Interviewer: What stands out at this site is a tyrosine on an exposed strand, with acidic loops nearby. The target is a DUF1273 domain-containing protein from an Oscillospiraceae bacterium.

Target sequence: MQSEIKSCAFTGHRQIKKEHISLINERLGAAIEYAYSQGCKRFLSGGAVGFDTAAAREVLRFKLAHPDVSLIMLLPCVEQDRLWSDRQKDAYEYILSNSDEVRYISDSYDNICMRRRNQALAEECDIMIAYLSHSISGAGQTVRMAQKLGKSVFNLYHDIESRLKNSI

Starting 83-residue minibinder: MPRRVYMRLTTEIDDDGRIYVTATPGPAPSPRAARESVFEVYEDVQDRLRRRGADSSRRLDYLRRLFRRLFRLLDRRIARAER

Modelled complex:
């Protein structure tokens, strides 16, 4: 069998710009649909607040009509949500319980777990859907890793900004 | 009684001694059996760490916190499967 399962990873800011809130889910849905049309069946989120969470939710919605789609949660460590609000922790637990795969790293070097998670996102994807206002950030580093590896990267932040500028 | 899908754990230890735990869907005959299976994995990982001399108190404490999270994840999956 000559089968190659393609993967789409998400990376982005931990906050969604206020002006983007009304469009982010629609644009994520379109991006997921595009990635799926390109052969992506596995969708990878790092589980952070903000874009990672919004993306994971949209994948769960997409799965309702596409049972061949998998949501994979690549988690840096058990304490990623240590300082999050109760609402953010509840959303996190909901996403994990409805995902198809959850991966944890357990070791004594927690200070590198975030970087290891980001490297895995860049290495394992064929397409990366990003949400970056500027290139200097943790998510920006992840995008640069993916670009260096020759992966296709699409930035929804600028897509949304363009759409808002063209509407009244 | 039909078997329901709850959770299966896969564990590995790399050359640096880093422990990876992956949770995927997995069948069990009952919620009790699913919980017993997860606990057996927890005990097995502890034993493998001890045999390697890699069972520092820091690493065992992290493993305990990780498995507390995995039991919570299992409980949520049991709740969803019973709806």
């Amino acid at each position: 069998m000559q089968s190659e399962i393609k993967s789409c990873a998400f990376t982005g800011h931990r906050q969604i710009k206020k002006e983007h809130i009304s469009l982010i889910n629609e644009r994520l849905g379109a991006a997921i649909e595009y990635a799926y049309s390109q052969g992506c069946k596995r969708f990878l989120s790092g589980g952070a607040v903000g874009f990672d969470t919004a993306a994971a939710r949209e994948v769960l919605r997409f799965k309702l009509a596409h049972p061949d789609v998998s949501l994979i949660m690549l988690l840096p460590c058990v304490e990623q949500d240590r300082l999050w609000s109760d609402r953010q922790k509840d959303a996190y637990e909901y996403i994990l319980s409805n995902s198809d795969e959850v991966r944890y790293i357990s070791d004594s070097y927690d200070n590198i777990c975030m970087r290891r998670r980001n490297q895995a996102l860049a290495e394992e994807c064929d397409i990366m859907i990003a949400y970056l206002s500027h290139s200097i950030s943790g998510a920006g580093q992840t995008v640069r890793m993916a670009q260096k590896l020759g992966k296709s990267v699409f930035n929804l932040y600028h897509d949304i900004e363009s759409r808002l500028k063209n509407s009244i | 009684m039909p078997r329901r899908v709850y959770m299966r754990l896969t564990t590995e230890i790399d050359d640096d001694g880093r422990i990876y735990v992956t949770a995927t869907p997995g069948p069990a005959p009952s919620p009790r059996a699913a919980r017993e299976s997860v606990f057996e994995v927890y005990e097995d990982v502890q034993d493998r760490l001890r045999r390697r001399g890699a069972d520092s108190s820091r690493r065992l404490d992290y493993l305990r916190r990780l498995f507390r999270r995995l039991f919570r994840l299992l409980d949520r999956r049991i709740a969803r499967a019973e709806r």

How do the two meet?

Designer: The binder's second strand pairs with the target's Val102, Tyr104 and Ser106. Its second helix lays leucines against that tyrosine and its neighbours, while its arginines reach the target's Glu79, Asp81 and Glu93. All structures and outcomes here come from a prediction model, with no binding measured.

Interviewer: What does R65K/L73F/R77I do to that helix?

Designer: Predicted binding is greatly reduced, and the model cannot place the binder reliably. In the parent sequence, Arg65 pairs with target Glu79, Leu73 nestles against target Leu96, Ser97 and Val102, and Arg77 hydrogen-bonds to the target backbone. Phenylalanine may be too bulky, and isoleucine's side chain cannot form such bonds.

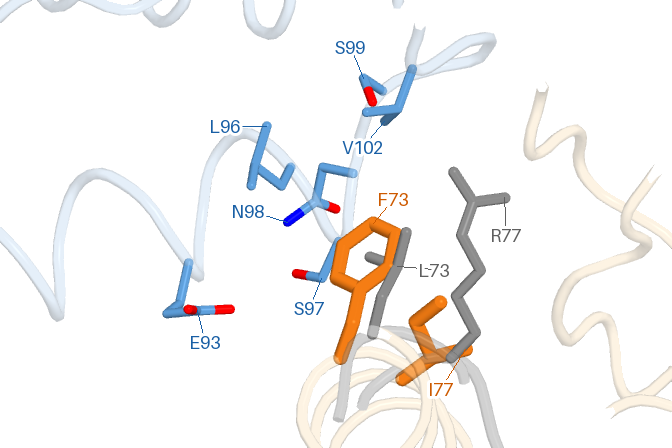
L73F and R77I near target Leu96, Ser97 and Val102, with old side chains gray, new ones orange and target residues blue. Throughout, dashed lines are the polar contacts of just the one model drawn; some don't hold up in repeat predictions, and the text doesn't count them.

Interviewer: And R18T/P25R/R80L?

Designer: This mutant is predicted to bind better and becomes the parent sequence. Where proline only grazed target Asp100, Arg25 forms a salt bridge and also bonds to the backbone of target Asn98 and Ser99. Leu80 trades a hydrogen bond to target Asn98 for contact with Ser97. Thr18 gives up the bridge to target Asp107, so Arg25 plausibly supplies the gain, though nothing isolates it.

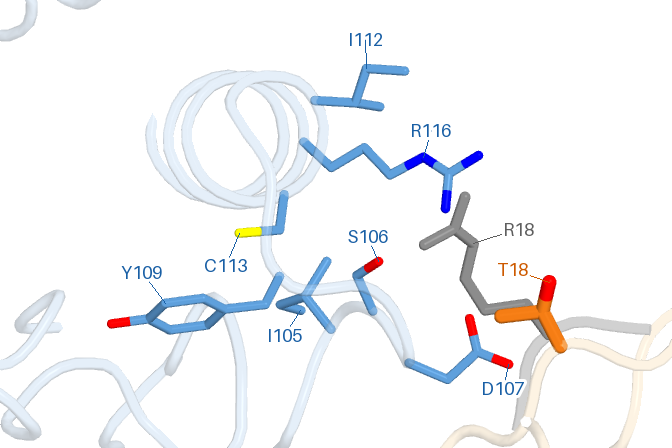
R18T beside target Asp107 and Arg116.

Interviewer: What about T18R/V21A/R58E?

Designer: Predicted binding is improved, and these changes are kept. Arg18 recovers its bridge to target Asp107, despite the like charge of target Arg116 nearby. Ala21 retains the backbone bond to target Tyr104, while Glu58 loses a marginal contact with target Ser108. The restored bridge is the most visible explanation.

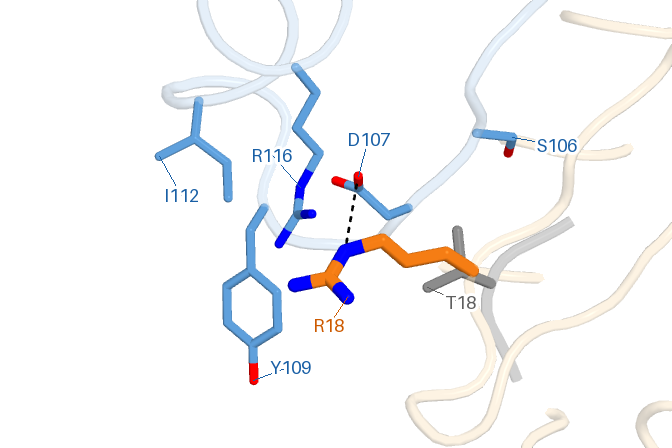
T18R with target Asp107, Ile112 and Arg116.

Interviewer: How does Y20E/A23L/R59Q fare?

Designer: It is expected to be a much weaker binder. Glu20 still touches target Ile105, Leu23 keeps the backbone bond to target Val102, and position 59 makes no lasting contact either way. A carboxylate probably suits isoleucine less than an aromatic ring does, but the contacts hardly explain so large a drop.

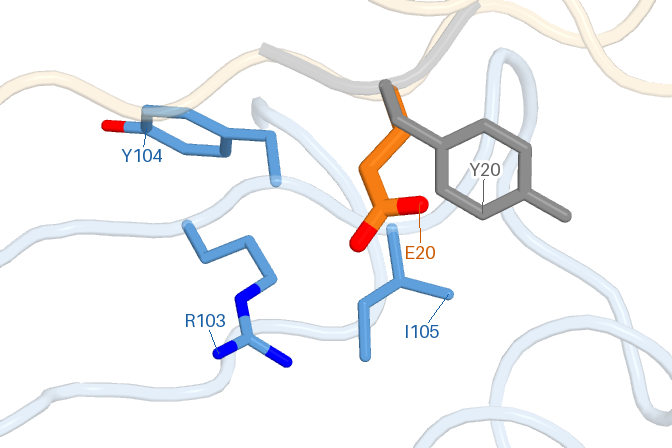
Y20E alongside target Arg103, Tyr104 and Ile105.

Interviewer: And T22D/Y62M/L66H?

Designer: The combination is predicted to be strongly deleterious, leaving no dependable complex. Thr22 lay against target Glu101 and Arg103, Tyr62 against target Val78 and Ser106, and Leu66 against target Val78 and Tyr104. Aspartate might repel the glutamate, and histidine brings polarity to a hydrophobic patch.

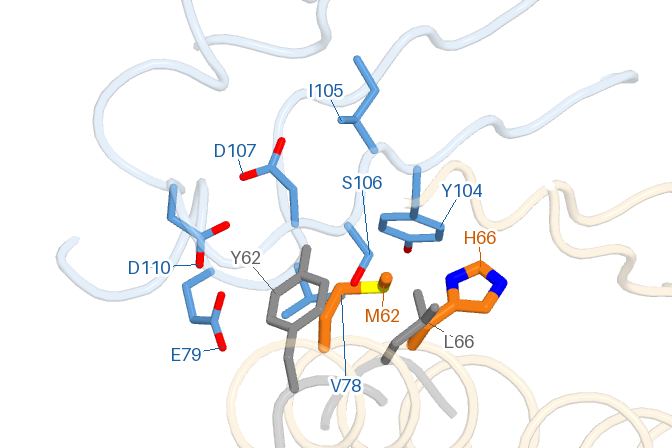
Y62M and L66H overlaid on the parent's pose, near target Val78, Tyr104 and Ser106.

Interviewer: What happens with I19Y/Y62I/L80H?

Designer: It is predicted to bind far worse, with its position uncertain. Ile19 paired with the backbone of target Ser106, and Leu80 rested on target Ser97. Those contacts and Tyr62's are all at stake, so I cannot single out a cause.

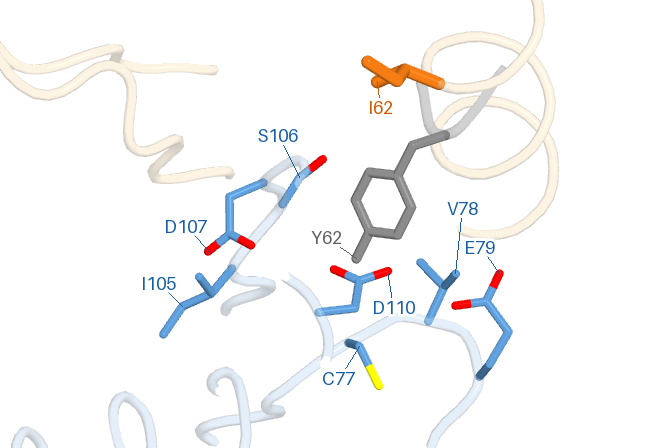
Y62I superimposed on the parent's pose, near target Val78 and Ser106.

Interviewer: What of I19N/R25H/L80T?

Designer: Predicted binding is sharply reduced, again without a trustworthy arrangement. Shorter and mostly uncharged, histidine is unlikely to reproduce Arg25's bridge to target Asp100. Asparagine also favors strands less than isoleucine, and threonine offers target Ser97 less surface than leucine.

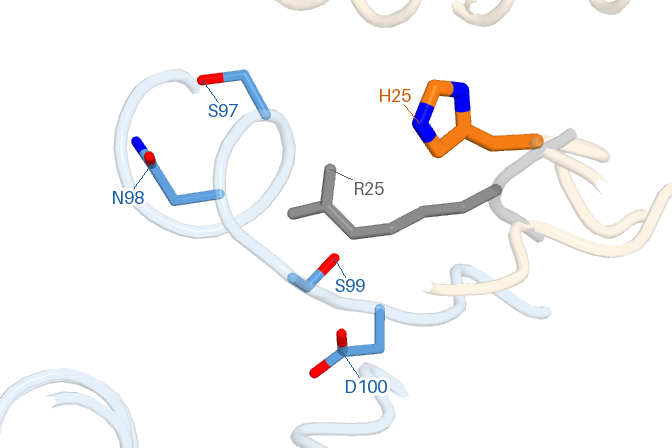
R25H by target Asn98, Ser99 and Asp100.

Interviewer: And I19V/Y62N/R72M?

Designer: Predicted binding is essentially unchanged, so the parent sequence stays. Val19's backbone bond goes to target Asp107, replacing the one to Ser106. Asn62 leaves target Val78, and Met72 loses a bridge to target Glu93. Meanwhile Arg18 switches from target Asp107 to Asp110. Apparently neither Tyr62 nor Arg72 is indispensable.

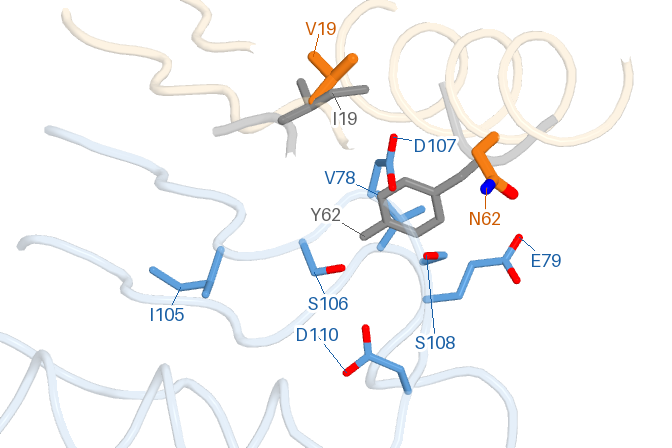
Y62N and I19V around target Val78, Ser106 and Asp107.

Interviewer: Where does P2S/R18S/R25G land?

Designer: It is predicted to bind much worse. Position 2 has no stable target contact, but Ser18 and Gly25 merely brush target Asp107 and Asp100, where the arginines made salt bridges. Losing charge pairs at both ends of the strand is the likely cost.

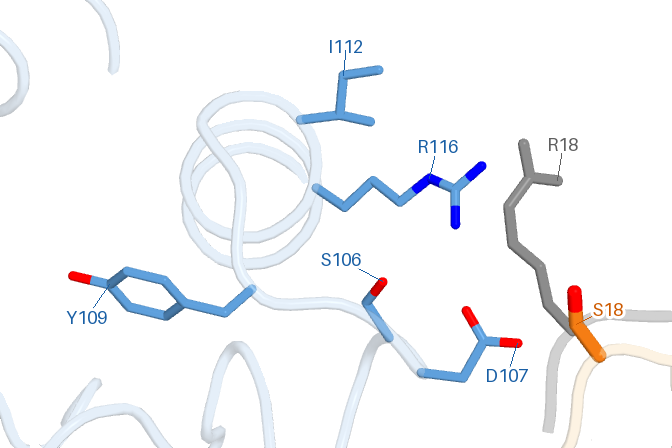
R18S near target Asp107 and Arg116.

Interviewer: How about L73D/R76M/R77L?

Designer: These changes are predicted to be highly deleterious, and no reliable binding mode emerges. Asp73 would put charge against target Leu96 and Val102. Leucine cannot replace Arg77's hydrogen bonds to the target backbone, and Arg76's contact with target Glu93 is also at risk.

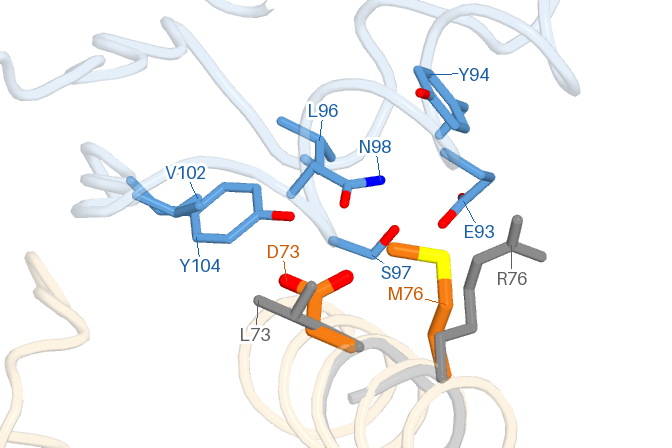
L73D and R76M laid over the parent's pose, with target Glu93, Leu96 and Val102.

Interviewer: And Y20A/R25K/R59I?

Designer: This is expected to be a far weaker binder, with no settled placement. Alanine removes the ring that met target Ile105. Lysine keeps Arg25's charge but lacks its branched, hydrogen-bonding tip, which may matter at the target's Asn98 to Asp100 loop. Arg59 had no persistent contact to lose.

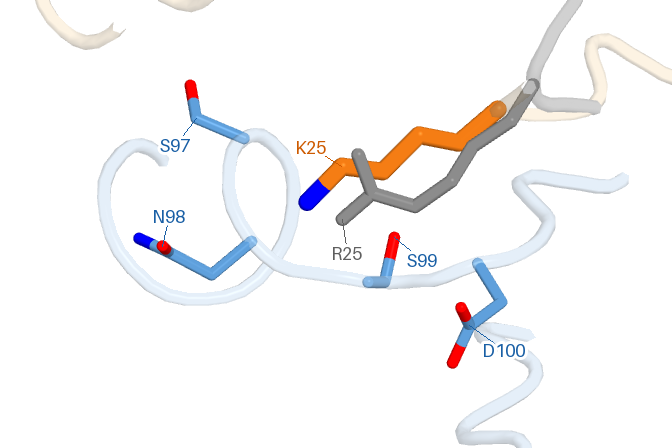
R25K next to target Asn98, Ser99 and Asp100.

Interviewer: What comes of L9V/Y62R/R76N?

Designer: It is predicted to be beneficial and becomes the parent sequence. Arg62 exchanges tyrosine's contacts with target Val78 and Ser106 for a bridge to Asp107. Arg18 moves to target Asp110 and Ile112, and binder Asp14 pairs with target Arg116. Asn76 leaves target Glu93 to hydrogen-bond with Ser97, while Val9 stays off the interface. Fuller charge pairing may explain the gain.

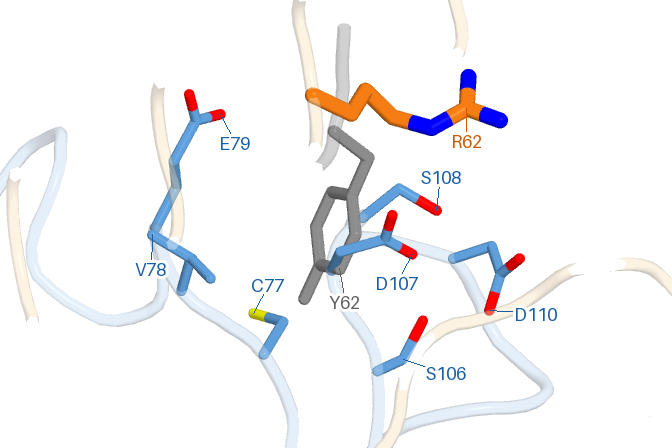
Y62R among target Val78, Asp107 and Asp110.

Interviewer: And R3P/A23L/R68A?

Designer: Predicted binding is reduced. Positions 3 and 68 make no regular target contact. Leu23 keeps its backbone bond and adds contact with target Val102 and Tyr104, but binder Leu73 loses Val102. Both mutants carrying A23L fall behind, which suggests crowding without proving it.

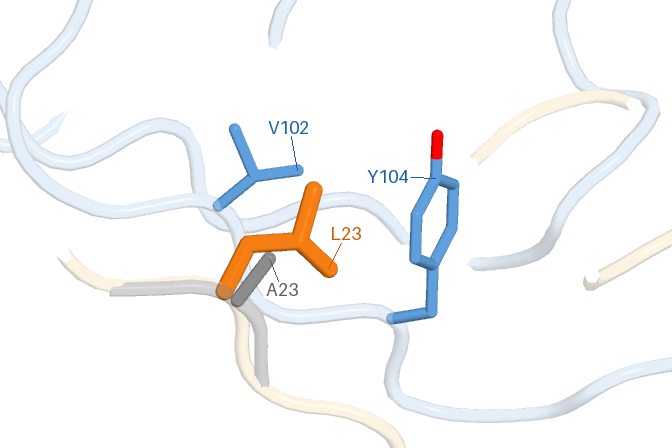
A23L against target Val102 and Tyr104.

Interviewer: What about A21V/L80Q/E82R?

Designer: This mutant is predicted to bind worse. Val21 adds side-chain contact with target Tyr104 as binder Leu70 loses it, perhaps through competition for space. Gln80 bonds to the backbone of target Ser97 in place of leucine's packing, and position 82 stays clear of the target.

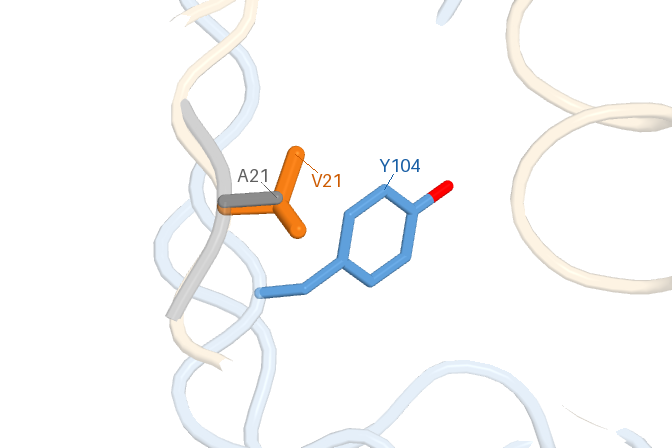
A21V beside target Tyr104.

Interviewer: And D16W/I19K/A21F?

Designer: Predicted binding is heavily reduced, and the docking becomes unreliable. Asp16 only skimmed target Arg116, but Ile19 and Ala21 made backbone bonds to target Asp107 and Tyr104. Phenylalanine may crowd that tyrosine and disrupt the strand pairing.

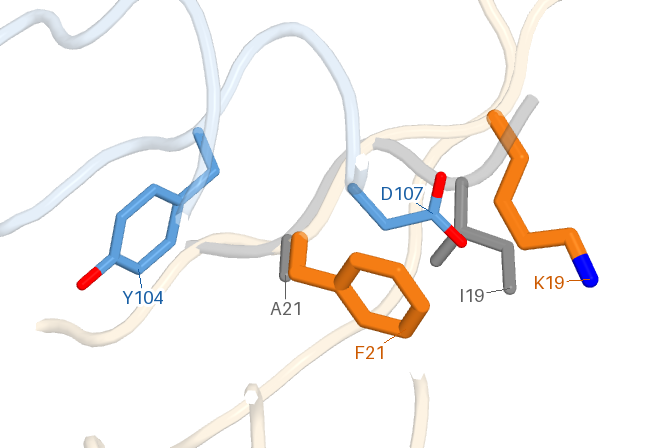
I19K and A21F with target Tyr104 and Asp107.

Interviewer: Which design comes out best overall?

Designer: The one carrying L9V/V21A/P25R/R58E/Y62R/R76N/R80L. It is expected to be a much stronger binder than the start, with a confidently modelled interface.

Its sequence: MPRRVYMRVTTEIDDDGRIYATATRGPAPSPRAARESVFEVYEDVQDRLRRRGADSSERLDRLRRLFRRLFRLLDNRIALAER

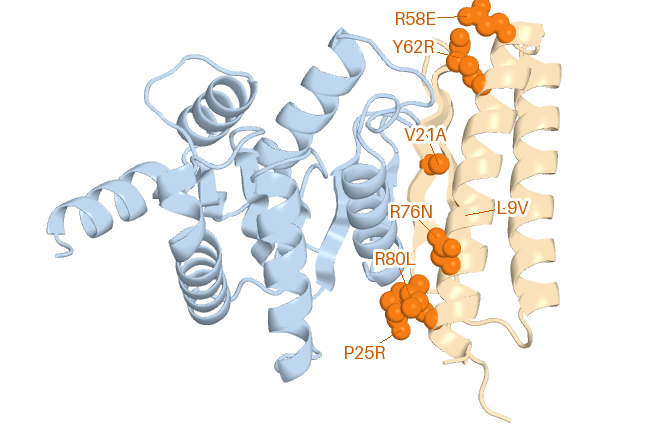
The whole final complex, target pale blue and binder pale orange, with side chains that differ from the start as orange spheres.

Interviewer: So what does this target want?

Designer: The predictions favor a strand paired along the target's Val102 to Asp107, with small residues at binder positions 21 and 23 and an aromatic at 20. Leucines at binder 66, 70 and 73 cover the hydrophobic patch around target Tyr104, and Leu80 rests on target Ser97. Arginines at binder 18, 25, 62, 65 and 69 meet the surrounding acids, while Arg77 bonds to the target backbone.

Since changes came in groups, individual preferences remain inferences. Still, the predictions argue against bulk at binder 21 and 23, polar residues on the hydrophobic patch, and giving up the arginines at 18, 25 or 77.